Target sequence, the mCpol domain-containing protein from Paenibacillus xylanexedens: MYEFYIRFDADNIGNKIEHNLLTGKINKAQEIHDTIQSSMLNLREIIKSHEDYVLLMSGCDDILIGTNCKNILEIEKYANFIRLTFQNLSNETLSTGIGKSIIDCLVNLRIAKISGKNIVVK

Starting design, a minibinder of 93 residues: MKKRIKFDFSEYEIGDLDEEELERAREIKEAFVELIEEHGFDPDDPEELDELSEKFGIVMVFDDTLVVIMKFNDPDSPRPKKFMFSAKLEDED

This is the structural model for those sequences.
Amino acid sequence: MYEFYIRFDADNIGNKIEHNLLTGKINKAQEIHDTIQSSMLNLREIIKSHEDYVLLMSGCDDILIGTNCKNILEIEKYANFIRLTFQNLSNETLSTGIGKSIIDCLVNLRIAKISGKNIVVK
Amino acid sequence: MKKRIKFDFSEYEIGDLDEEELERAREIKEAFVELIEEHGFDPDDPEELDELSEKFGIVMVFDDTLVVIMKFNDPDSPRPKKFMFSAKLEDED
């Protein structure tokens, strides 16, 4: 049980991979996939290195972390650091939701996705 | 406050860097580490971060975590080619 949960989710990756596959650009689809995988591995190492954050779940293009930090402004700064690191590594964007429960962070992630993506919602 | 590198903890490559690019990336990393070990840097000073970024690539810091991202140009490829390392910082005293 944590004070806050943060969910990160890469934007538009499935669509980009599918588009390249449908147009016969298999090598480009693989390059996109490999770039995202390497970028996500790097983010996981960064998160694991920070004592205040715990990696809870990680998939191909998403991450869920927990924290007992009580300062929402500092949590938002950390989420933006992770988001900008992903963008600088991959040239792709990452949407984020922060919440006091897993349900709240998933709702805020959805708000981020419908609000333009590449943002943190708290 | 001035910081120095305590230890690096990850290296990653994005894209297919060749042996020359990897050797160059590691030379740049060693130069960065030597510079910081000799002089330190203040991650809260945007002028110092800008100077380091001009020489070494994108330099980002949060708390005691440093991320440096080096870009390798390939004008014929739309895919990013990058080398990245992460390190922990400590106060220089």

The site was a mostly helical face of the target. Its hydrophobic residues included I46, Y78, F81, L84 and L89, interspersed with polar ones such as T35, S38, N42, S49, H50 and N88 and the acids E31, E45 and E74. The binder met this face with four strands and nearby loops. All structures here were predictions, and every verdict on binding came from scoring their interfaces, with nothing measured.

The first candidate changed the binder's D to E at position 63 and was far inferior to the starting design by the score. In its loop, D63 had hydrogen-bonded to target H50 while lying near the like charge of target E74. The glutamate version could not be placed reliably on the target. Since the charge was unchanged, the extra length may have spoiled the hydrogen bond or worsened the repulsion.

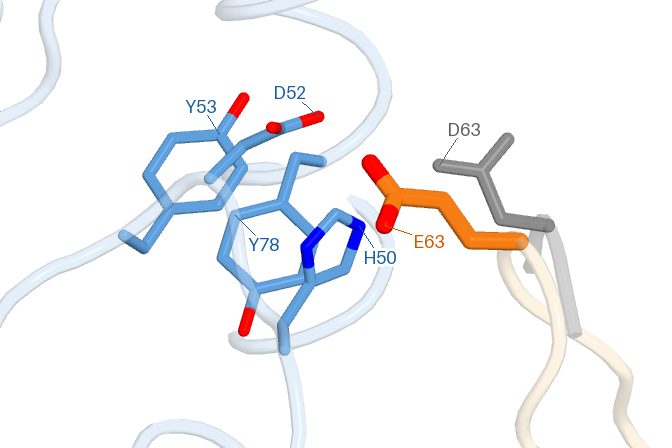
D to E at position 63, overlaid on the earlier design's pose, with the old side chain gray, the new one orange and target H50, D52, Y53 and Y78 blue. Dashes in these pictures mark polar contacts in a single prediction; some don't hold up in repeat predictions, and the text doesn't count them.

Substituting F to G at position 9 left predicted binding about the same. F9, on the first strand, had rested against target S49, whereas glycine made no lasting contact. Binder Y12, V67 and K82 also lost touch with target L41, I46 and L89, respectively. The ring apparently contributed little against a small polar partner, and the starting design was retained.

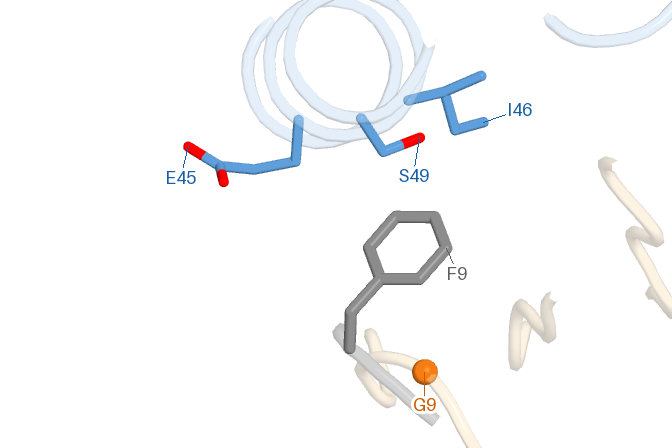
F to G at position 9, with target E45, I46 and S49.

With I to Y at position 69, the design became a much poorer predicted binder. I69, on the third strand, had lain against target N88 and L89. The tyrosine candidate had no dependable binding orientation, possibly because its large ring did not fit the space that isoleucine occupied.

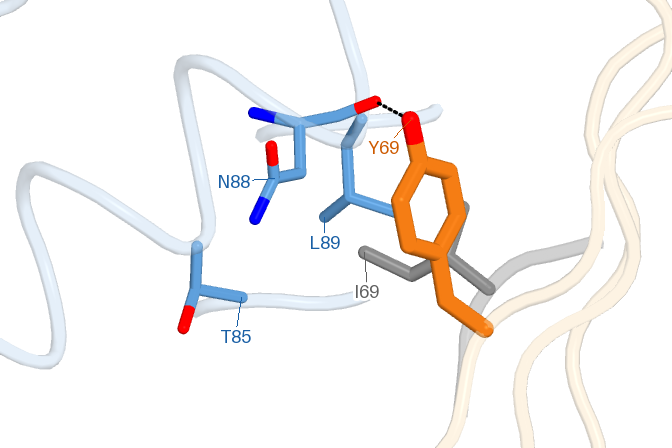
I to Y at position 69, with target T85, N88 and L89.

The substitution S to Y at position 10 was predicted to diminish binding. S10, on the first strand, had no consistent target partner, and with tyrosine the arrangement of the complex became uncertain. No lost serine contact could explain this, though a bulky ring may have been awkward there.

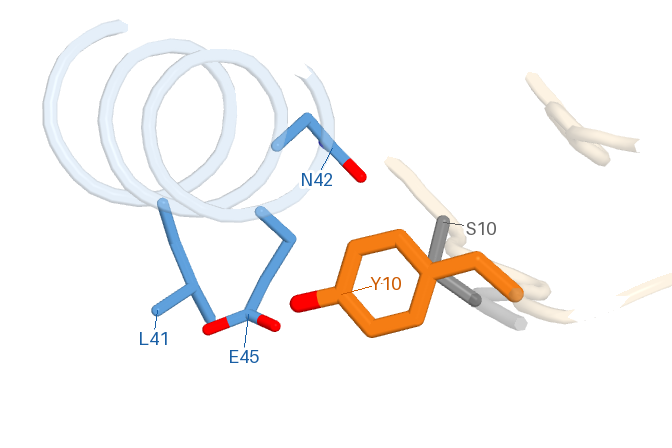
S to Y at position 10, with target L41, N42 and E45.

Another candidate, S to P at position 10, was level with the starting design by the score and was not kept. Neither residue engaged the target steadily, and binder K82 lost its contact with target L89. Proline often disrupts strands because it lacks a backbone NH, but this position seemed to tolerate it.

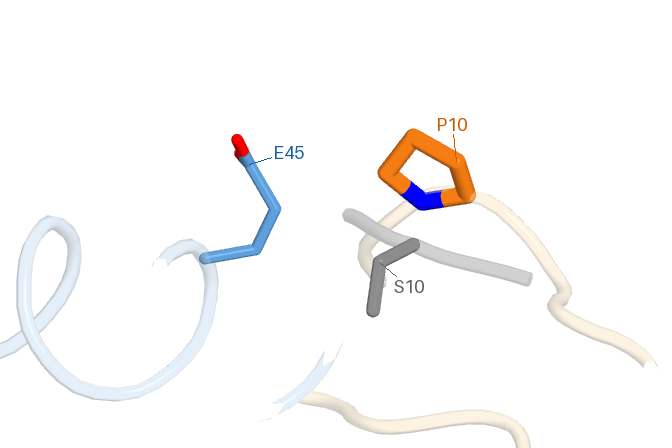
S to P at position 10, with target E45.

Changing K to Y at position 82 was predicted to diminish binding sharply. From the fourth strand, K82 had hydrogen-bonded to the target's N88 backbone and to N91 while leaning on L89. No trustworthy placement emerged with tyrosine. A rigid ring probably could not reproduce lysine's combination of a flexible hydrocarbon stem and a hydrogen-bonding tip.

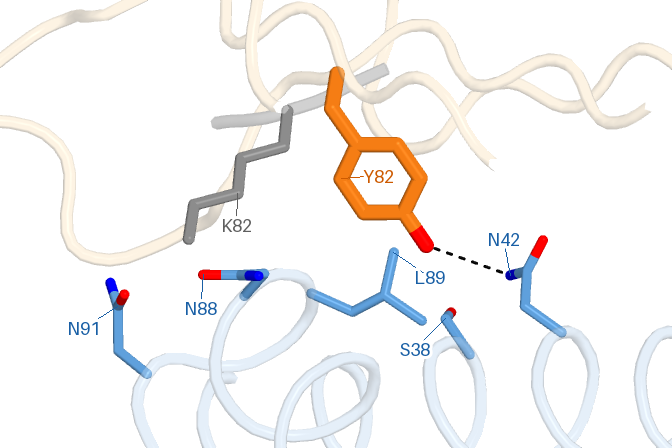
K to Y at position 82, with target S38, N42, N88, L89 and N91.

The candidate carrying K to M at position 82 was inferior by the score. Methionine preserved the contact with target L89 but lost the hydrogen bonds. Elsewhere, binder I14 reached target L89 and binder P78 reached target E31, while binder Y12 and K88 stopped packing against target L41 and S49, respectively. Together with the tyrosine result, this suggested that lysine's amino group supplied something that packing alone could not.

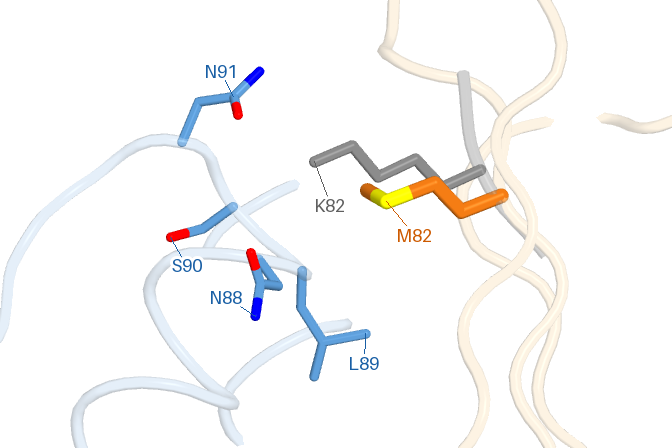
K to M at position 82, with target N88, L89, S90 and N91.

Substituting R to L at position 79 gave a far poorer predicted binder. This loop arginine had lain against target E31 and hydrogen-bonded to target T35. The leucine candidate could not be positioned with confidence. A short nonpolar side chain was plausibly a poor match for an acidic, polar patch.

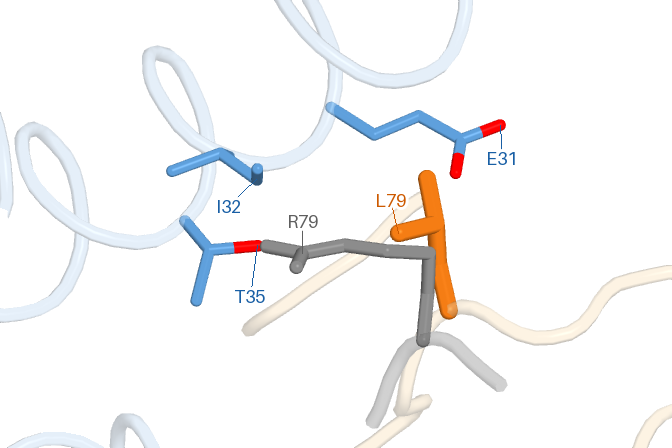
R to L at position 79, overlaid on the earlier design's pose, with target E31, I32 and T35.

Next, M to F at position 60 proved greatly inferior by the score. M60, on the second strand, had nestled among target F81, L84 and T85, and with phenylalanine the binding mode was unresolved. Both residues are hydrophobic, so shape was the likelier issue: methionine can bend to follow a surface, while a flat ring cannot.

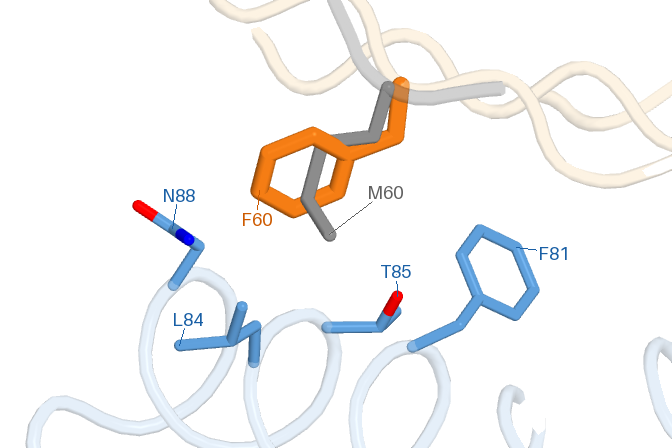
M to F at position 60, with target F81, L84, T85 and N88.

The substitution S to K at position 10 was predicted to boost binding. Where serine had lacked a steady partner, lysine just grazed target E45, although binder Y12 lost contact with target L41. Attraction between opposite charges, which neither tyrosine nor proline offered, was a reasonable explanation despite the faint contact. This became the best design so far, and K10 was carried forward.

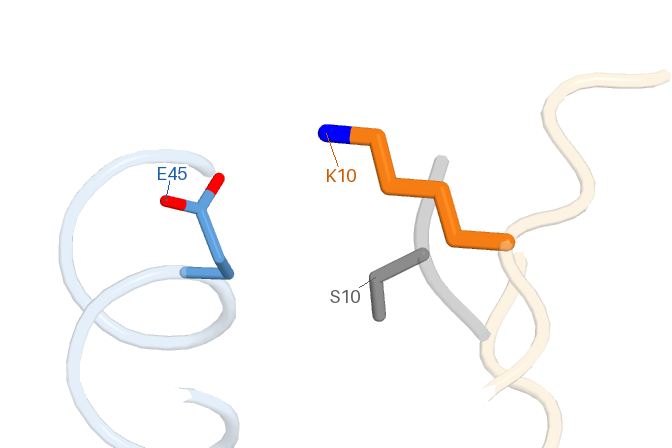
S to K at position 10, with target E45.

On that background, I to V at position 14 produced a better predicted binder. In the K10 design, this first-strand isoleucine had touched target S38 and L89. Valine kept those partners and added target T35. Being shorter but still hydrophobic and beta-branched, it may have seated more neatly against the helix. The best design so far now carried K10 and V14.

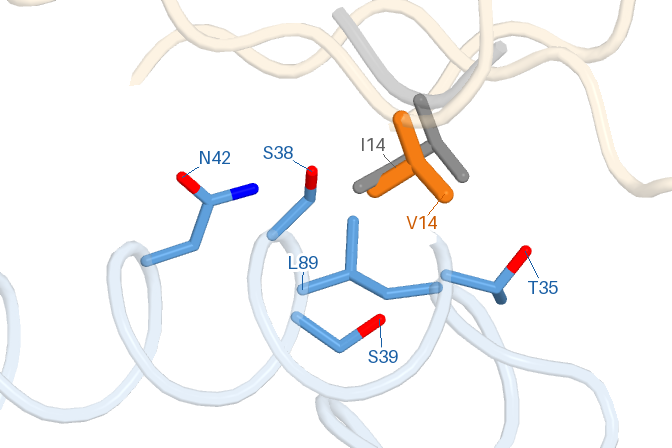
I to V at position 14, with target T35, S38, S39, N42 and L89.

A candidate with E to A at position 13 was inferior by the score to the best design so far. Glutamate and alanine at this first-strand position both made only glancing contact with target S38 and N42, so the contacts did not explain the decline.

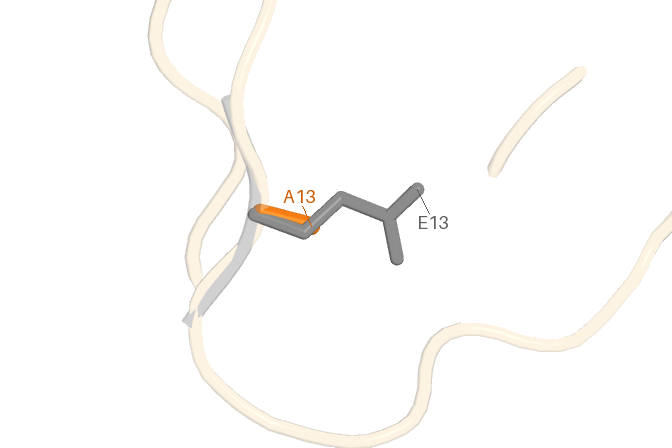
E to A at position 13, with no target residue near enough to be drawn.

Changing E to K at position 13 made no appreciable difference to predicted binding, and E13 stayed. Lysine skimmed target S38 and N42 just as glutamate had. Because charge reversal was tolerated and alanine was not, a long polar side chain may have mattered more than the sign of its charge.

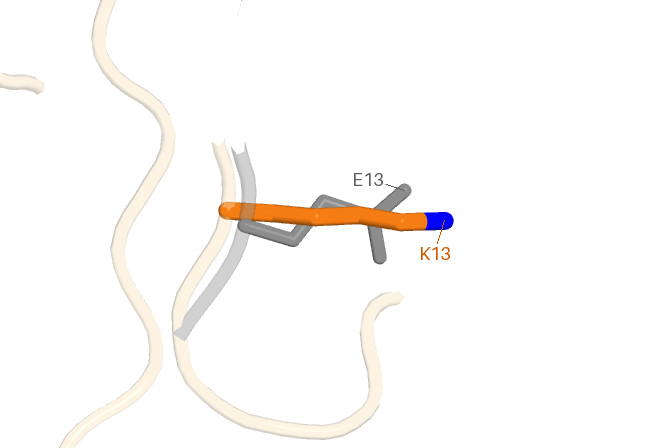
E to K at position 13, with no target residue within drawing range.

Substituting V to A at position 67 was predicted to diminish binding severely. V67, on the third strand, had pressed against target I46. Alanine held no steady contact, and nearby binder I69 lost its contact with target N88. The smaller residue probably left a hydrophobic gap and may also have weakened the strand, since alanine favors strands less than valine does.

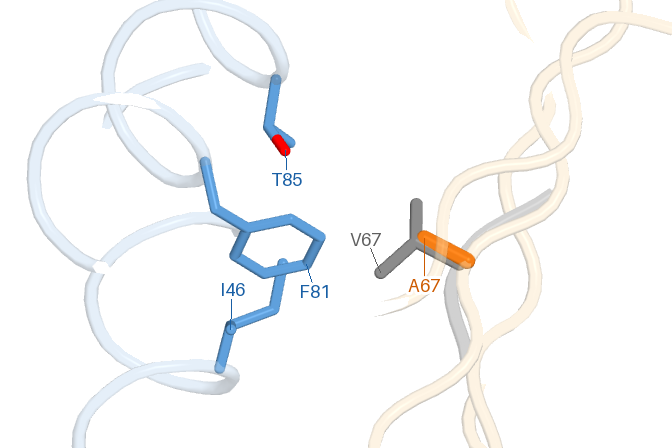
V to A at position 67, with target I46, F81 and T85.

With M to V at position 60, the candidate was a much poorer predicted binder. Methionine's fit against target F81, L84 and T85 gave way to a complex with no reliable geometry. Valine presumably lacked the reach. Taken with the phenylalanine result, this pointed to a need for both length and flexibility.

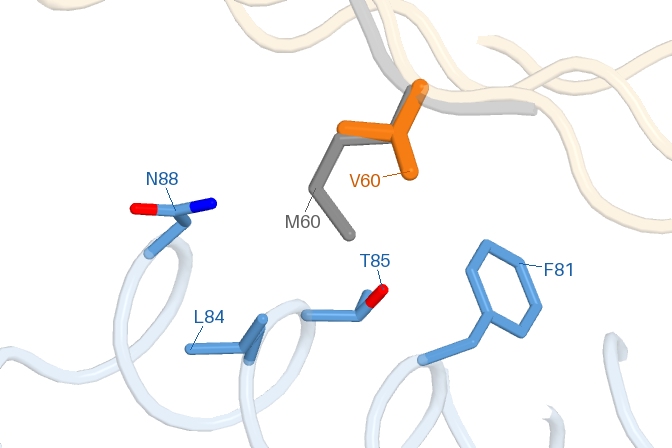
M to V at position 60, with target F81, L84, T85 and N88.

The substitution V to S at position 14 came out inferior by the score. Valine's packing against target T35, S38 and L89 faded to marginal contact with serine. New contacts from binder V67, P78 and R79 to target F81, E31 and D34, respectively, did not compensate. Small size alone therefore seemed insufficient here, and a compact nonpolar surface looked like the useful feature.

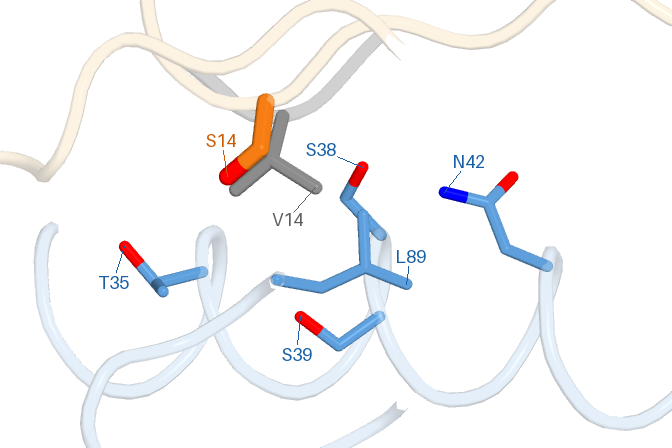
V to S at position 14, with target T35, S38, S39, N42 and L89.

Changing I to V at position 69 yielded a poorer predicted binder. Valine still met target N88 and L89, while binder V67 gained target F81 and binder P80 gained target S90, so the contacts offered no clear cause. Valine may have filled the space less completely, with tyrosine having been too large for it.

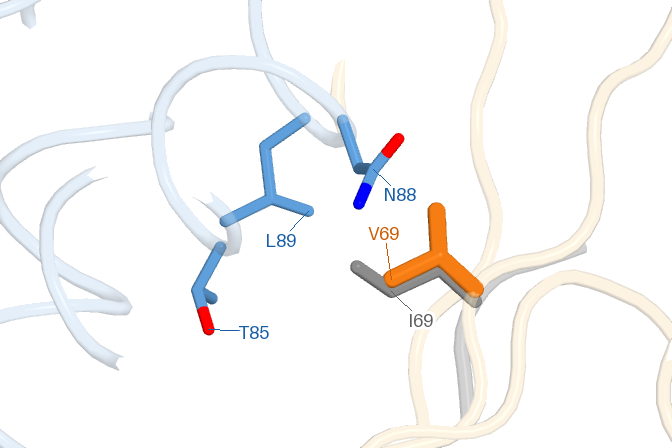
I to V at position 69, with target T85, N88 and L89.

The candidate with Y to G at position 12 was far superior by the score. Y12, on the first strand, had lain across target N42 and E45, whereas glycine only brushed N42. However, the backbone of binder E13 now hydrogen-bonded to target N42, and binder V14 gained contact with target S39. Removing the ring, perhaps helped by glycine's backbone freedom, apparently let the strand settle closer to the helix. G12 was kept.

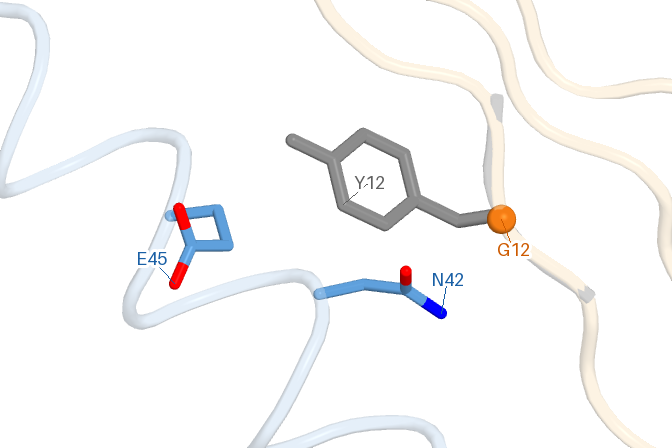
Y to G at position 12, with target N42 and E45.

The best design overall combined S to K at position 10, Y to G at position 12 and I to V at position 14. It was a far better predicted binder than the starting design, and its interface was modelled with confidence.

Final sequence: MKKRIKFDFKEGEVGDLDEEELERAREIKEAFVELIEEHGFDPDDPEELDELSEKFGIVMVFDDTLVVIMKFNDPDSPRPKKFMFSAKLEDED

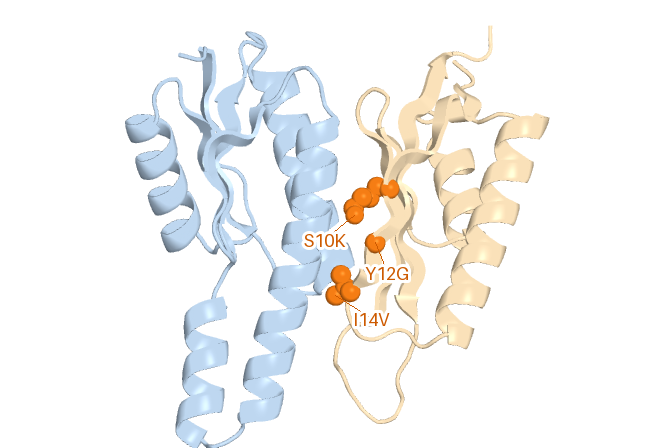
The whole final complex, with the target pale blue, the binder pale orange and the side chains that differ from the start as orange spheres.

Against this target, the predictions favored closely fitted hydrophobic side chains at the center of the interface. These were a long, flexible methionine at binder position 60 against target F81, L84 and T85, valine at 67 against target I46, and isoleucine at 69 against target N88 and L89. Binder F62, against target H50, K77, Y78 and F81, and binder M84, against target N42, I46 and L89, extended this surface, although neither was varied.

Around that center, the predictions preferred particular polar residues on the binder: lysine at 82 to hydrogen-bond with the target's N88 backbone and N91, the short acid aspartate at 63 beside target H50, and arginine at 79 beside target E31. Along the first strand they favored lysine at 10 near target E45, glycine at 12 with the neighboring backbone bonded to target N42, and a compact valine at 14 against target T35, S38, S39 and L89. Binder position 13 accepted a long side chain of either charge, and position 9 tolerated losing its ring.

By the same predictions, the binder features to avoid were aromatic rings at 10, 12, 60, 69 and 82, shortened side chains at 13, 60, 67 and 69, serine at 14, a longer acid at 63, and nonpolar replacements for the basic residues at 79 and 82.